Mutating a nanobody against a bacterial four helix bundle protein

A tyrosine stands out on the helical surface that this nanobody faces, offering an aromatic ring among many glutamates, lysines and asparagines. The target is a four helix bundle protein from bacteria. All structures here are predictions, and every effect on binding is computed from them rather than measured.

Target sequence: MNLEELEVYQLSMEFGENIWNIVAKWNYFEKDTVGKQLVKSADSIAANLSEGFGRYFYKENRQFCYYSRGSLFEARTWITKAHNRKLINENDFNKFIESLDYIGKKLNNYIKSIGKNQ

Starting nanobody: EVQLVESGGGLVQAGGSLRLSCAASGRTDSIVLVGWFRQAPGKERTFVARILWSFGSTYYADSVKGRFTISRDNAKNTVYLQMNSLKPEDTAIYYCAAPSKDSDGEGYDYWGQGTQVTVSS

Predicted structure:
């Protein structure tokens, strides 16, 4: 199985692009503060998955998946702050939260699958 | 809770085109994404393409990339699969499917009845 075939990786990459597209519309102050943190945490979801996928040992892969899950919750925080500061509207906020909840479920299932020859 | 209905299947010559529709009804606010799958005679169901409901991001199986295009019209609660440059190996029953919002992230919970696509050589 190639990294690009991993569904949670696909979804995480798409999430990062969606965040980028929203943040790209913000003014300089917003980009340089909230935007910087949000883009970093959003992109880290997939980045940590890919790093774990390249590890020889299952325990290392799982650890990077935990880092990915940590980044997912950090992105949720920055999305919430962006919403509270009126940088994203209610509709987009709800869409992002739904995406993160779904990615979180796929990530948990992936973690469970690591090391199982089933 | 969510109902999916496919349409647009039929018989077409190799090299031809078809457009499939997947109409969603019921609690459509619970849809996260819609996927297209196909099942050739005597084979297991395989993934074709999917689209995220809210953001419209797409993903395609390698076998259809460049030939098929998935799109959505959220005002009509409908997802489309435009199939171009059809080959006999595309012959299958095509299904649309969506996961439940309440699922644990394993698989798809809502499935349509399927629509037959037959590509003659």
């Amino acid at each position: 199985m190639n990294l690009e075939e991993l569904e949670v990786y696909q979804l995480s990459m798409e999430f990062g692009e969606n965040i980028w597209n929203i943040v790209a519309k913000w003014n300089y102050f917003e980009k340089d503060t909230v935007g910087k943190q949000l883009v970093k945490s959003a992109d880290s979801i997939a980045a940590n998955l890919s790093e774990g996928f390249g590890r020889y040992f299952y325990k290392e892969n799982r650890q990077f998946c935990y880092y990915s899950r940590g980044s997912l919750f950090e992105a949720r925080t920055w999305i919430t702050k962006a919403h509270n500061r009126k940088l994203i509207n209610e509709n987009d906020f709800n869409k992002f939260i739904e995406s993160l909840d779904y990615i979180g479920k796929k990530l948990n299932n992936y973690i469970k699958s690591i090391g199982k020859n089933q | 809770e969510v109902q999916l209905v496919e349409s647009g299947g039929g018989l077409v010559q190799a090299g031809g085109s078809l457009r499939l529709s997947c109409a969603a009804s019921g609690r459509t606010d619970s849809i996260v994404l819609v996927g297209w799958f196909r099942q050739a005679p005597g084979k297991e169901r395989t993934f074709v393409a999917r689209i995220l409901w809210s953001f419209g991001s797409t993903y395609y199986a390698d076998s259809v990339k460049g030939r098929f295009t998935i799109s959505r019209d959220n005002a009509k609660n409908t997802v489309y699969l435009q199939m171009n440059s059809l080959k006999p190996e595309d012959t299958a029953i095509y299904y649309c499917a969506a996961p439940s919002k309440d699922s644990d992230g394993e698989g798809y919970d809502y499935w349509g009845q399927g629509t037959q696509v037959t590509v003659s050589s």

Residues are numbered sequentially along each chain, not by an antibody scheme. The tyrosine is target Y102, and the binder meets it with V32 and L33 of CDR1 and P99 of CDR3. CDR2 lies against target Q10, E14, N18, K95 and F96, while CDR3 also reaches target E98, K105, K106 and N109. Each variant is built on the baseline, the best design so far, and compared with it. All mutations are in the binder.

1. D104S shortens a CDR3 aspartate whose backbone hydrogen bonds to target N109, and removes its charge. The variant is a poorer predicted binder, so the baseline stays. Its placement on the target is too uncertain to give new contacts. Serine has the same backbone atoms, so the aspartate side chain may help by shaping the loop or complementing nearby target lysines.

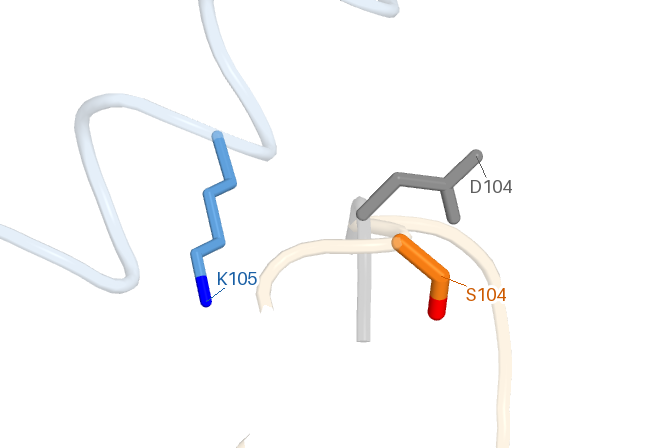
D104S is overlaid on the baseline pose near target K105, with the old side chain gray, the new one orange and the target residue blue. Throughout, dashed lines are the polar contacts of just the one model drawn; the discussion ignores those that don't recur across predictions.

2. S103H+D104E changes neighboring CDR3 residues whose backbones hydrogen bond to target K105 and N109, respectively. The pair comes out behind in the prediction and is dropped. No reliable binding geometry emerges. Glutamate keeps the negative charge, so charge at 104 is not enough to protect this variant; either larger side chain might disturb the loop.

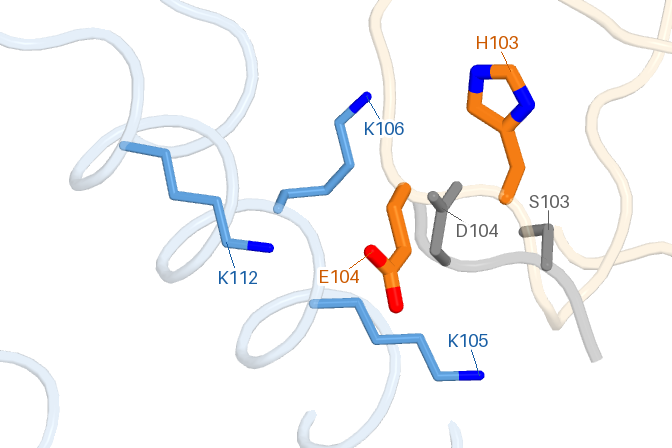
S103H+D104E is shown with target K105, K106 and K112.

3. V32I+Y59H+E106Q alters all three loops. Binder V32 rests against target Y102, Y59 touches and hydrogen bonds to target Q10, and E106 lies against target N109. The combination is predicted to improve binding and becomes the baseline. I32 and H59 keep their predecessors' contacts, while Q106 adds a hydrogen bond to N109. That bond or fuller packing on the tyrosine could help, but the three contributions cannot be separated.

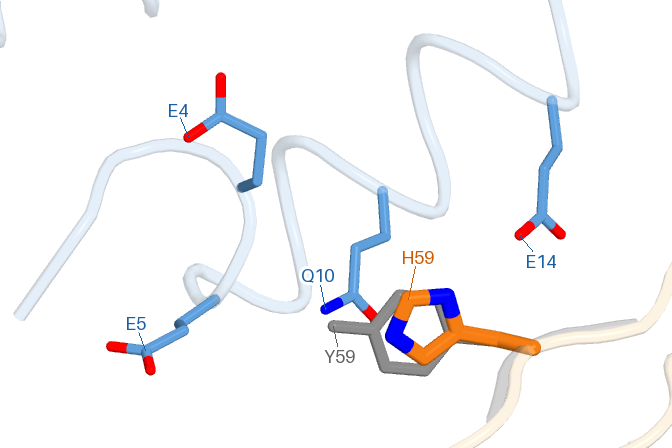
Y59H is shown with target E4, E5, Q10 and E14.

4. L52I+Y108F reshapes a CDR2 leucine that sits against target L11 and removes the hydroxyl from a CDR3 tyrosine that only grazes target E7. Predicted binding is much weaker, and neither mutation is kept. The model finds no dependable pose. Such modest contacts do not explain so large a loss, though either residue might support the shape of its loop.

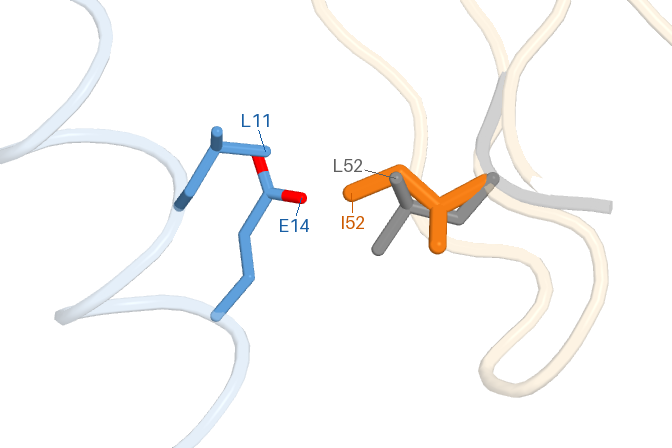
L52I is overlaid on the baseline pose beside target L11 and E14.

5. S57D puts a carboxylate on a CDR2 position where serine contacts target E14. This variant comes out ahead in the prediction and is carried forward. D57 still touches E14 and gains a hydrogen bond to target N18. Aspartate is a good acceptor for an asparagine amide, and that bond plausibly outweighs the cost of bringing two negative charges together.

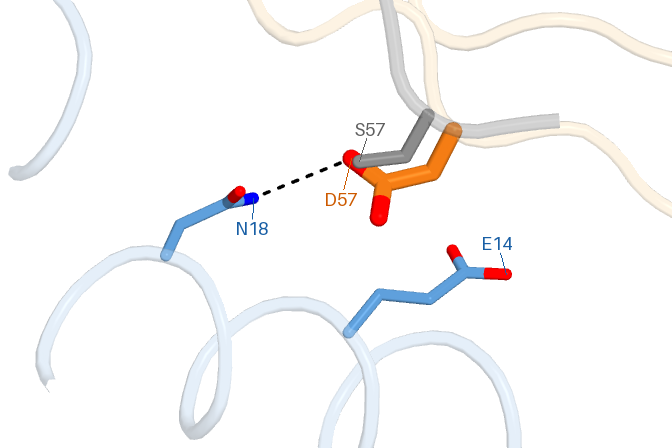
S57D is shown with target E14 and N18.

6. G105A+Y108F adds a methyl group to a CDR3 glycine whose backbone hydrogen bonds to target K106, and again changes the tyrosine at the fringe of target E7. The pair is predicted to impair binding severely and is set aside, with no trustworthy pose to inspect. Glycine may permit a turn or close approach that alanine cannot. However, Y108F is shared with variant 4 and could account for both losses.

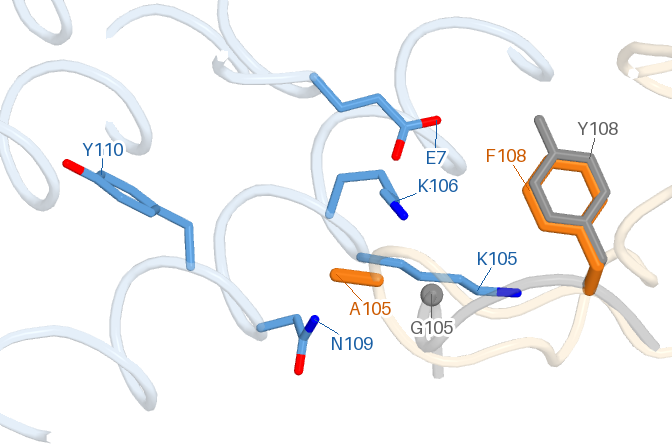
G105A+Y108F is overlaid on the baseline pose with target E7, K105, K106, N109 and Y110.

7. I32L+S103G moves the branch point of a side chain lying on target Y102 and removes the side chain of a serine whose backbone bonds to target K105. The result is a far poorer predicted binder, leaving the baseline unchanged. Its contacts cannot be assigned with confidence. Leucine may fit the ring less well, or glycine may make CDR3 too flexible.

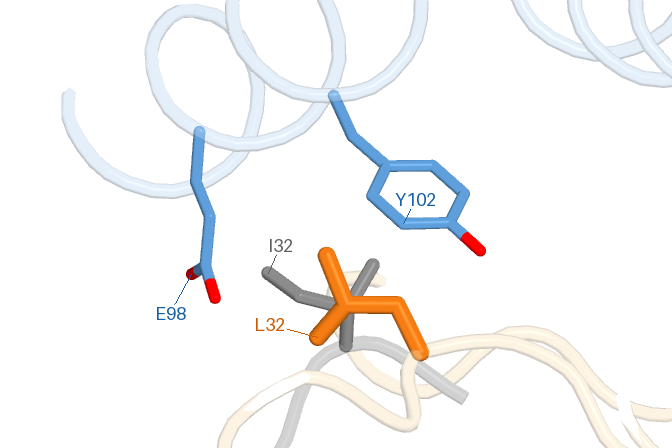
I32L is shown with target E98 and Y102.

8. P99R+D104S+Y108L changes three CDR3 residues. In the baseline, P99 leans on target Y102, D104 only brushes target K105 and N109, and Y108 just reaches target E7. The variant falls far behind in the prediction and is discarded. Its pose is unresolved. D104S is already unfavorable alone in variant 1, and a bulky arginine or the loss of the ring at 108 may add to that cost.

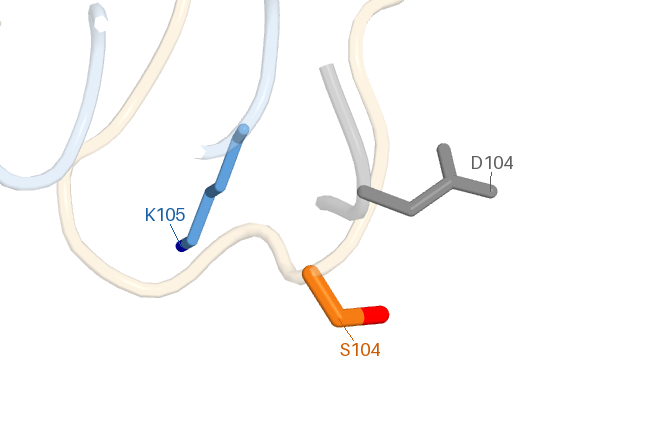
D104S is overlaid on the baseline pose near target K105.

9. L52N swaps a leucine, now only lightly touching target L11 and E14, for a polar residue of similar size. The variant is predicted to bind more weakly and is not adopted. N52 finds no consistent partner on the target, although binder R50 gains a hydrogen bond to target Q10. The likely cost is giving up hydrophobic bulk for an amide that goes unpaired across the interface.

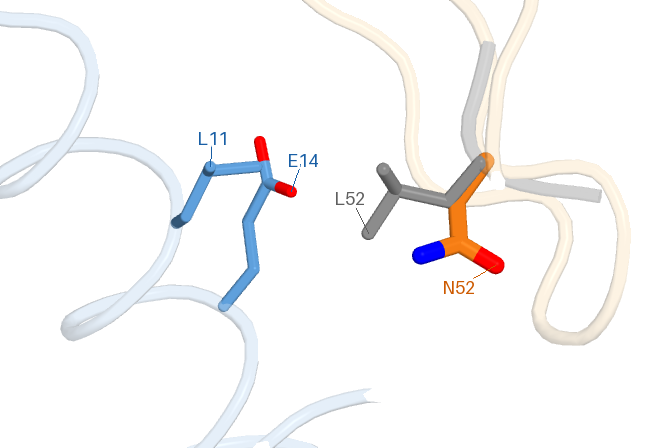
L52N is shown with target L11 and E14.

10. P99A+Q106E trims the proline against target Y102 and restores the original glutamate where glutamine touches and hydrogen bonds to target N109. Together they give a better predicted binder, the new baseline. A99 still meets Y102, and E106 keeps both interactions with N109, so the contacts do not explain the gain. Alanine might relax the loop, or the negative charge might suit the target's nearby lysines.

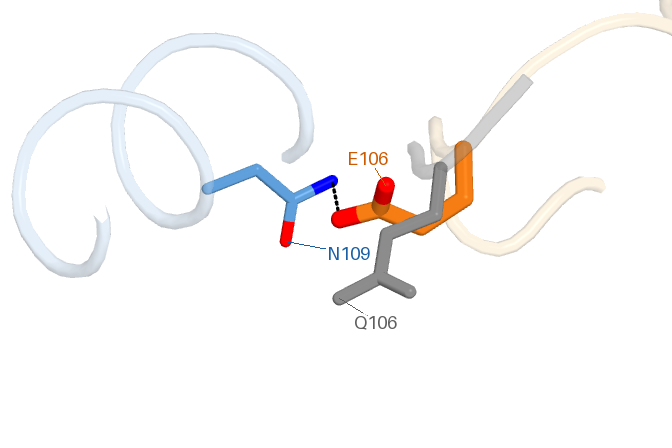
Q106E is shown with target N109.

11. K101E+S103I reverses the charge of a CDR3 lysine that forms a salt bridge with target E98, and enlarges a nearby serine. Both old residues hydrogen bond through their backbones to target K105. Predicted binding is greatly impaired, and the baseline stands. No convincing pose is found. Turning attraction to E98 into repulsion is a natural explanation, but a branched isoleucine could also distort the loop.

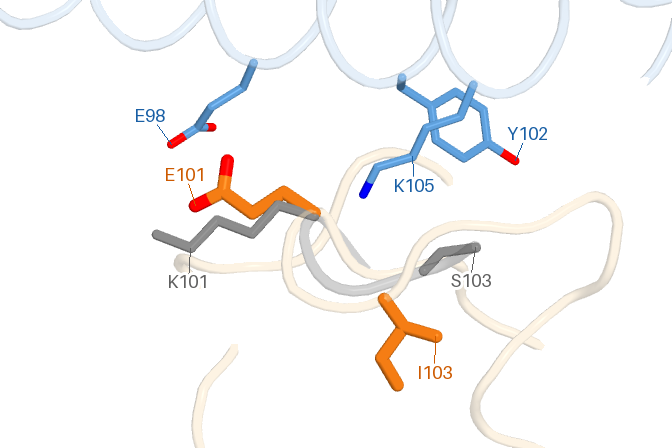
K101E+S103I is overlaid on the baseline pose with target E98, Y102 and K105.

12. F55Y+G105Y adds a hydroxyl to the CDR2 ring nestled among target N18, K95 and F96, and replaces the glycine whose backbone bonds to target K106 and N109. The prediction puts this variant far behind, and it is dropped. Its position on the target is uncertain. There may be no room for a ring at 105, or the hydroxyl at 55 may be costly to bury.

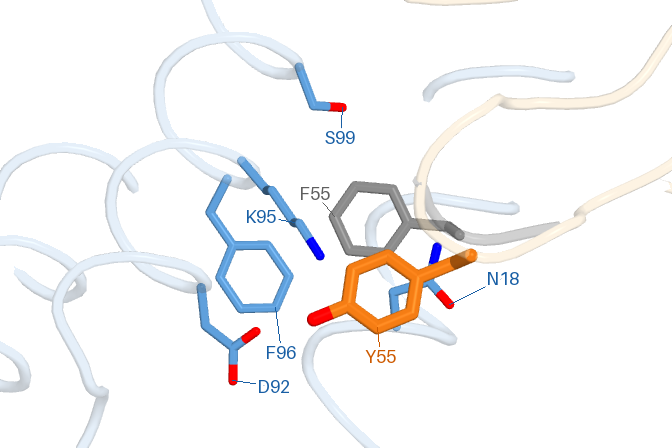
F55Y is overlaid on the baseline pose with target N18, D92, K95, F96 and S99.

13. D57T removes the charge of the aspartate that sits against target E14 and hydrogen bonds to target N18. The mutation is predicted to impair binding, so D57 stays. T57 touches E14 but lacks the bond to N18, just as the original serine does. Across all three residues, reaching N18 appears to matter more than avoiding the neighboring negative charge.

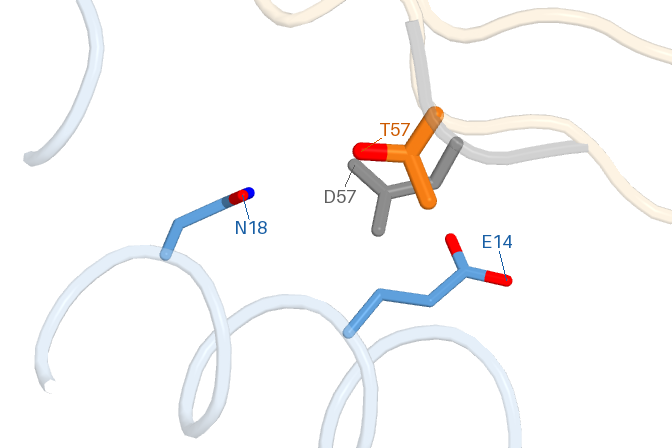
D57T is shown with target E14 and N18.

14. I32L+L52Y+H59I changes binder I32, which now contacts target E98 and Y102, L52, which rests on target E14, and H59, which touches and hydrogen bonds to target Q10. The variant is predicted to bind far more weakly and is not kept. It has no reliable pose. Isoleucine cannot supply the side-chain hydrogen bond available to tyrosine or histidine at 59, and Y52 may crowd the interface. I32L, shared with variant 7, is also suspect.

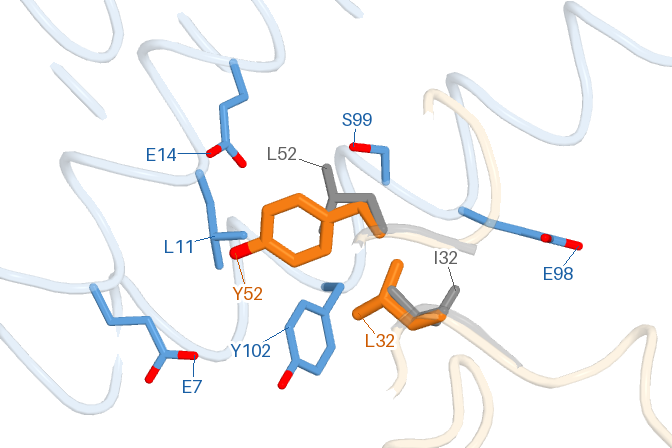
I32L+L52Y is overlaid on the baseline pose with target E7, L11, E14, E98, S99 and Y102.

15. L52N+S54L makes the CDR2 position against target E14 polar and the one against target K95 hydrophobic. This variant is predicted to bind more tightly and becomes the baseline. N52 now hydrogen bonds to E14, and L54 spreads across target K95, E98 and S99. Binder F55 also reaches S99, and binder R50 bonds to target Q10. Since L52N alone is unfavorable in variant 9, leucine may seat the loop so that the amide finds a partner. Still, S54L is not tested alone, and the two baselines differ.

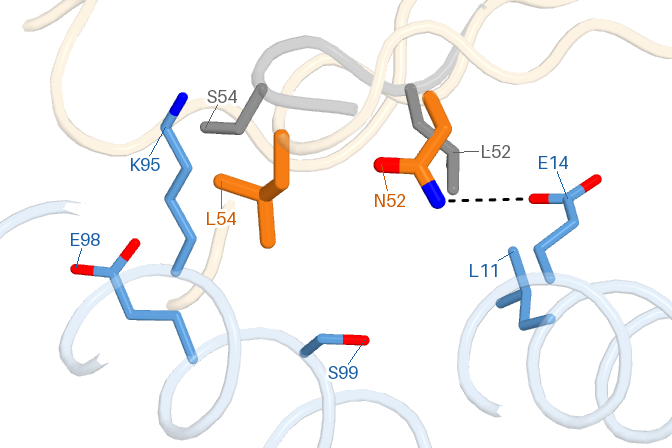
L52N+S54L is shown with target L11, E14, K95, E98 and S99.

16. F55D+G105L replaces the ring lying against target N18, K95, F96 and S99 with a small acid, and enlarges the glycine whose backbone bonds to target K106 and N109. It is a much poorer predicted binder, and the baseline holds. The model cannot place it confidently. Lost aromatic packing and crowding in CDR3 are both plausible causes.

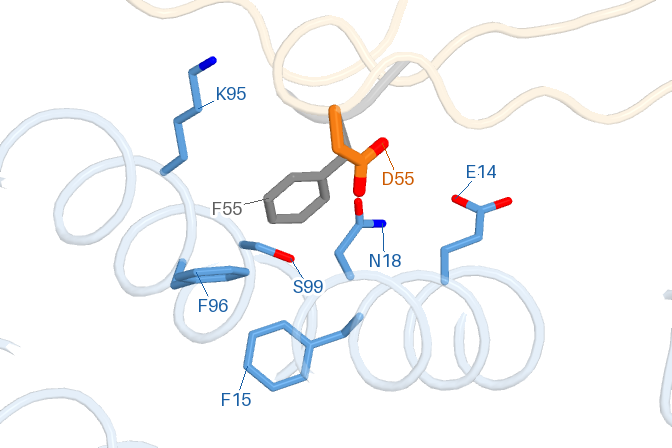
F55D is overlaid on the baseline pose with target E14, F15, N18, K95, F96 and S99.

The best design overall is variant 15, which carries V32I+L52N+S54L+S57D+Y59H+P99A, with position 106 back at its original glutamate. It is a far better predicted binder than the starting nanobody, and its interface is modelled with confidence.

Final nanobody: EVQLVESGGGLVQAGGSLRLSCAASGRTDSIILVGWFRQAPGKERTFVARINWLFGDTHYADSVKGRFTISRDNAKNTVYLQMNSLKPEDTAIYYCAAASKDSDGEGYDYWGQGTQVTVSS

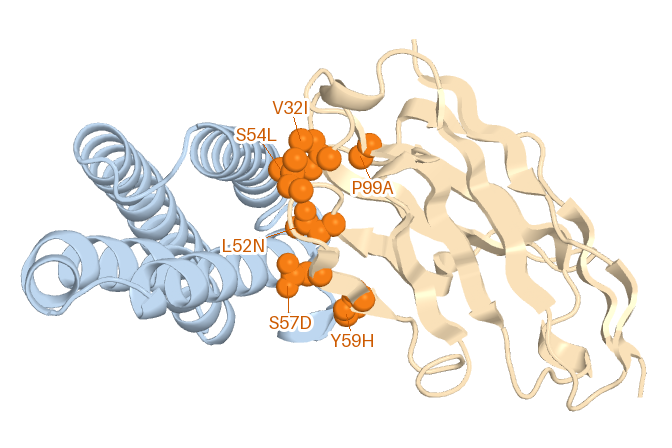
The final complex is shown with the target pale blue, the binder pale orange and the side chains that differ from the start as orange spheres.

Against this target, the predictions favor hydrophobic packing flanked by specific polar contacts. Aliphatic side chains at binder positions 32 and 33 cover target Y102. Binder L54 and the aromatic F55 together cover target K95, F96, E98 and S99, where even the charged residues offer carbon chains to lean on.

The polar patch of target Q10, E14 and N18 favors matched donors and acceptors. Binder R50 forms a salt bridge with E14 and joins H59 in bonding to Q10. Binder D57 reaches N18, which serine and threonine do not, while asparagine at 52 is favored only in a design where it bonds to E14, alongside L54.

In CDR3, the predictions favor a positive side chain at 101 facing target E98, and an intact S103, D104 and G105, whose backbones bond to target K105, K106 and N109. Every variant that alters this short stretch comes out behind. The clearest single mutations to avoid are D104S, D57T and unaccompanied L52N. I32L and replacements of binder F55, K101, G105 or Y108 also call for caution, although their large predicted losses all arise in combination with other mutations.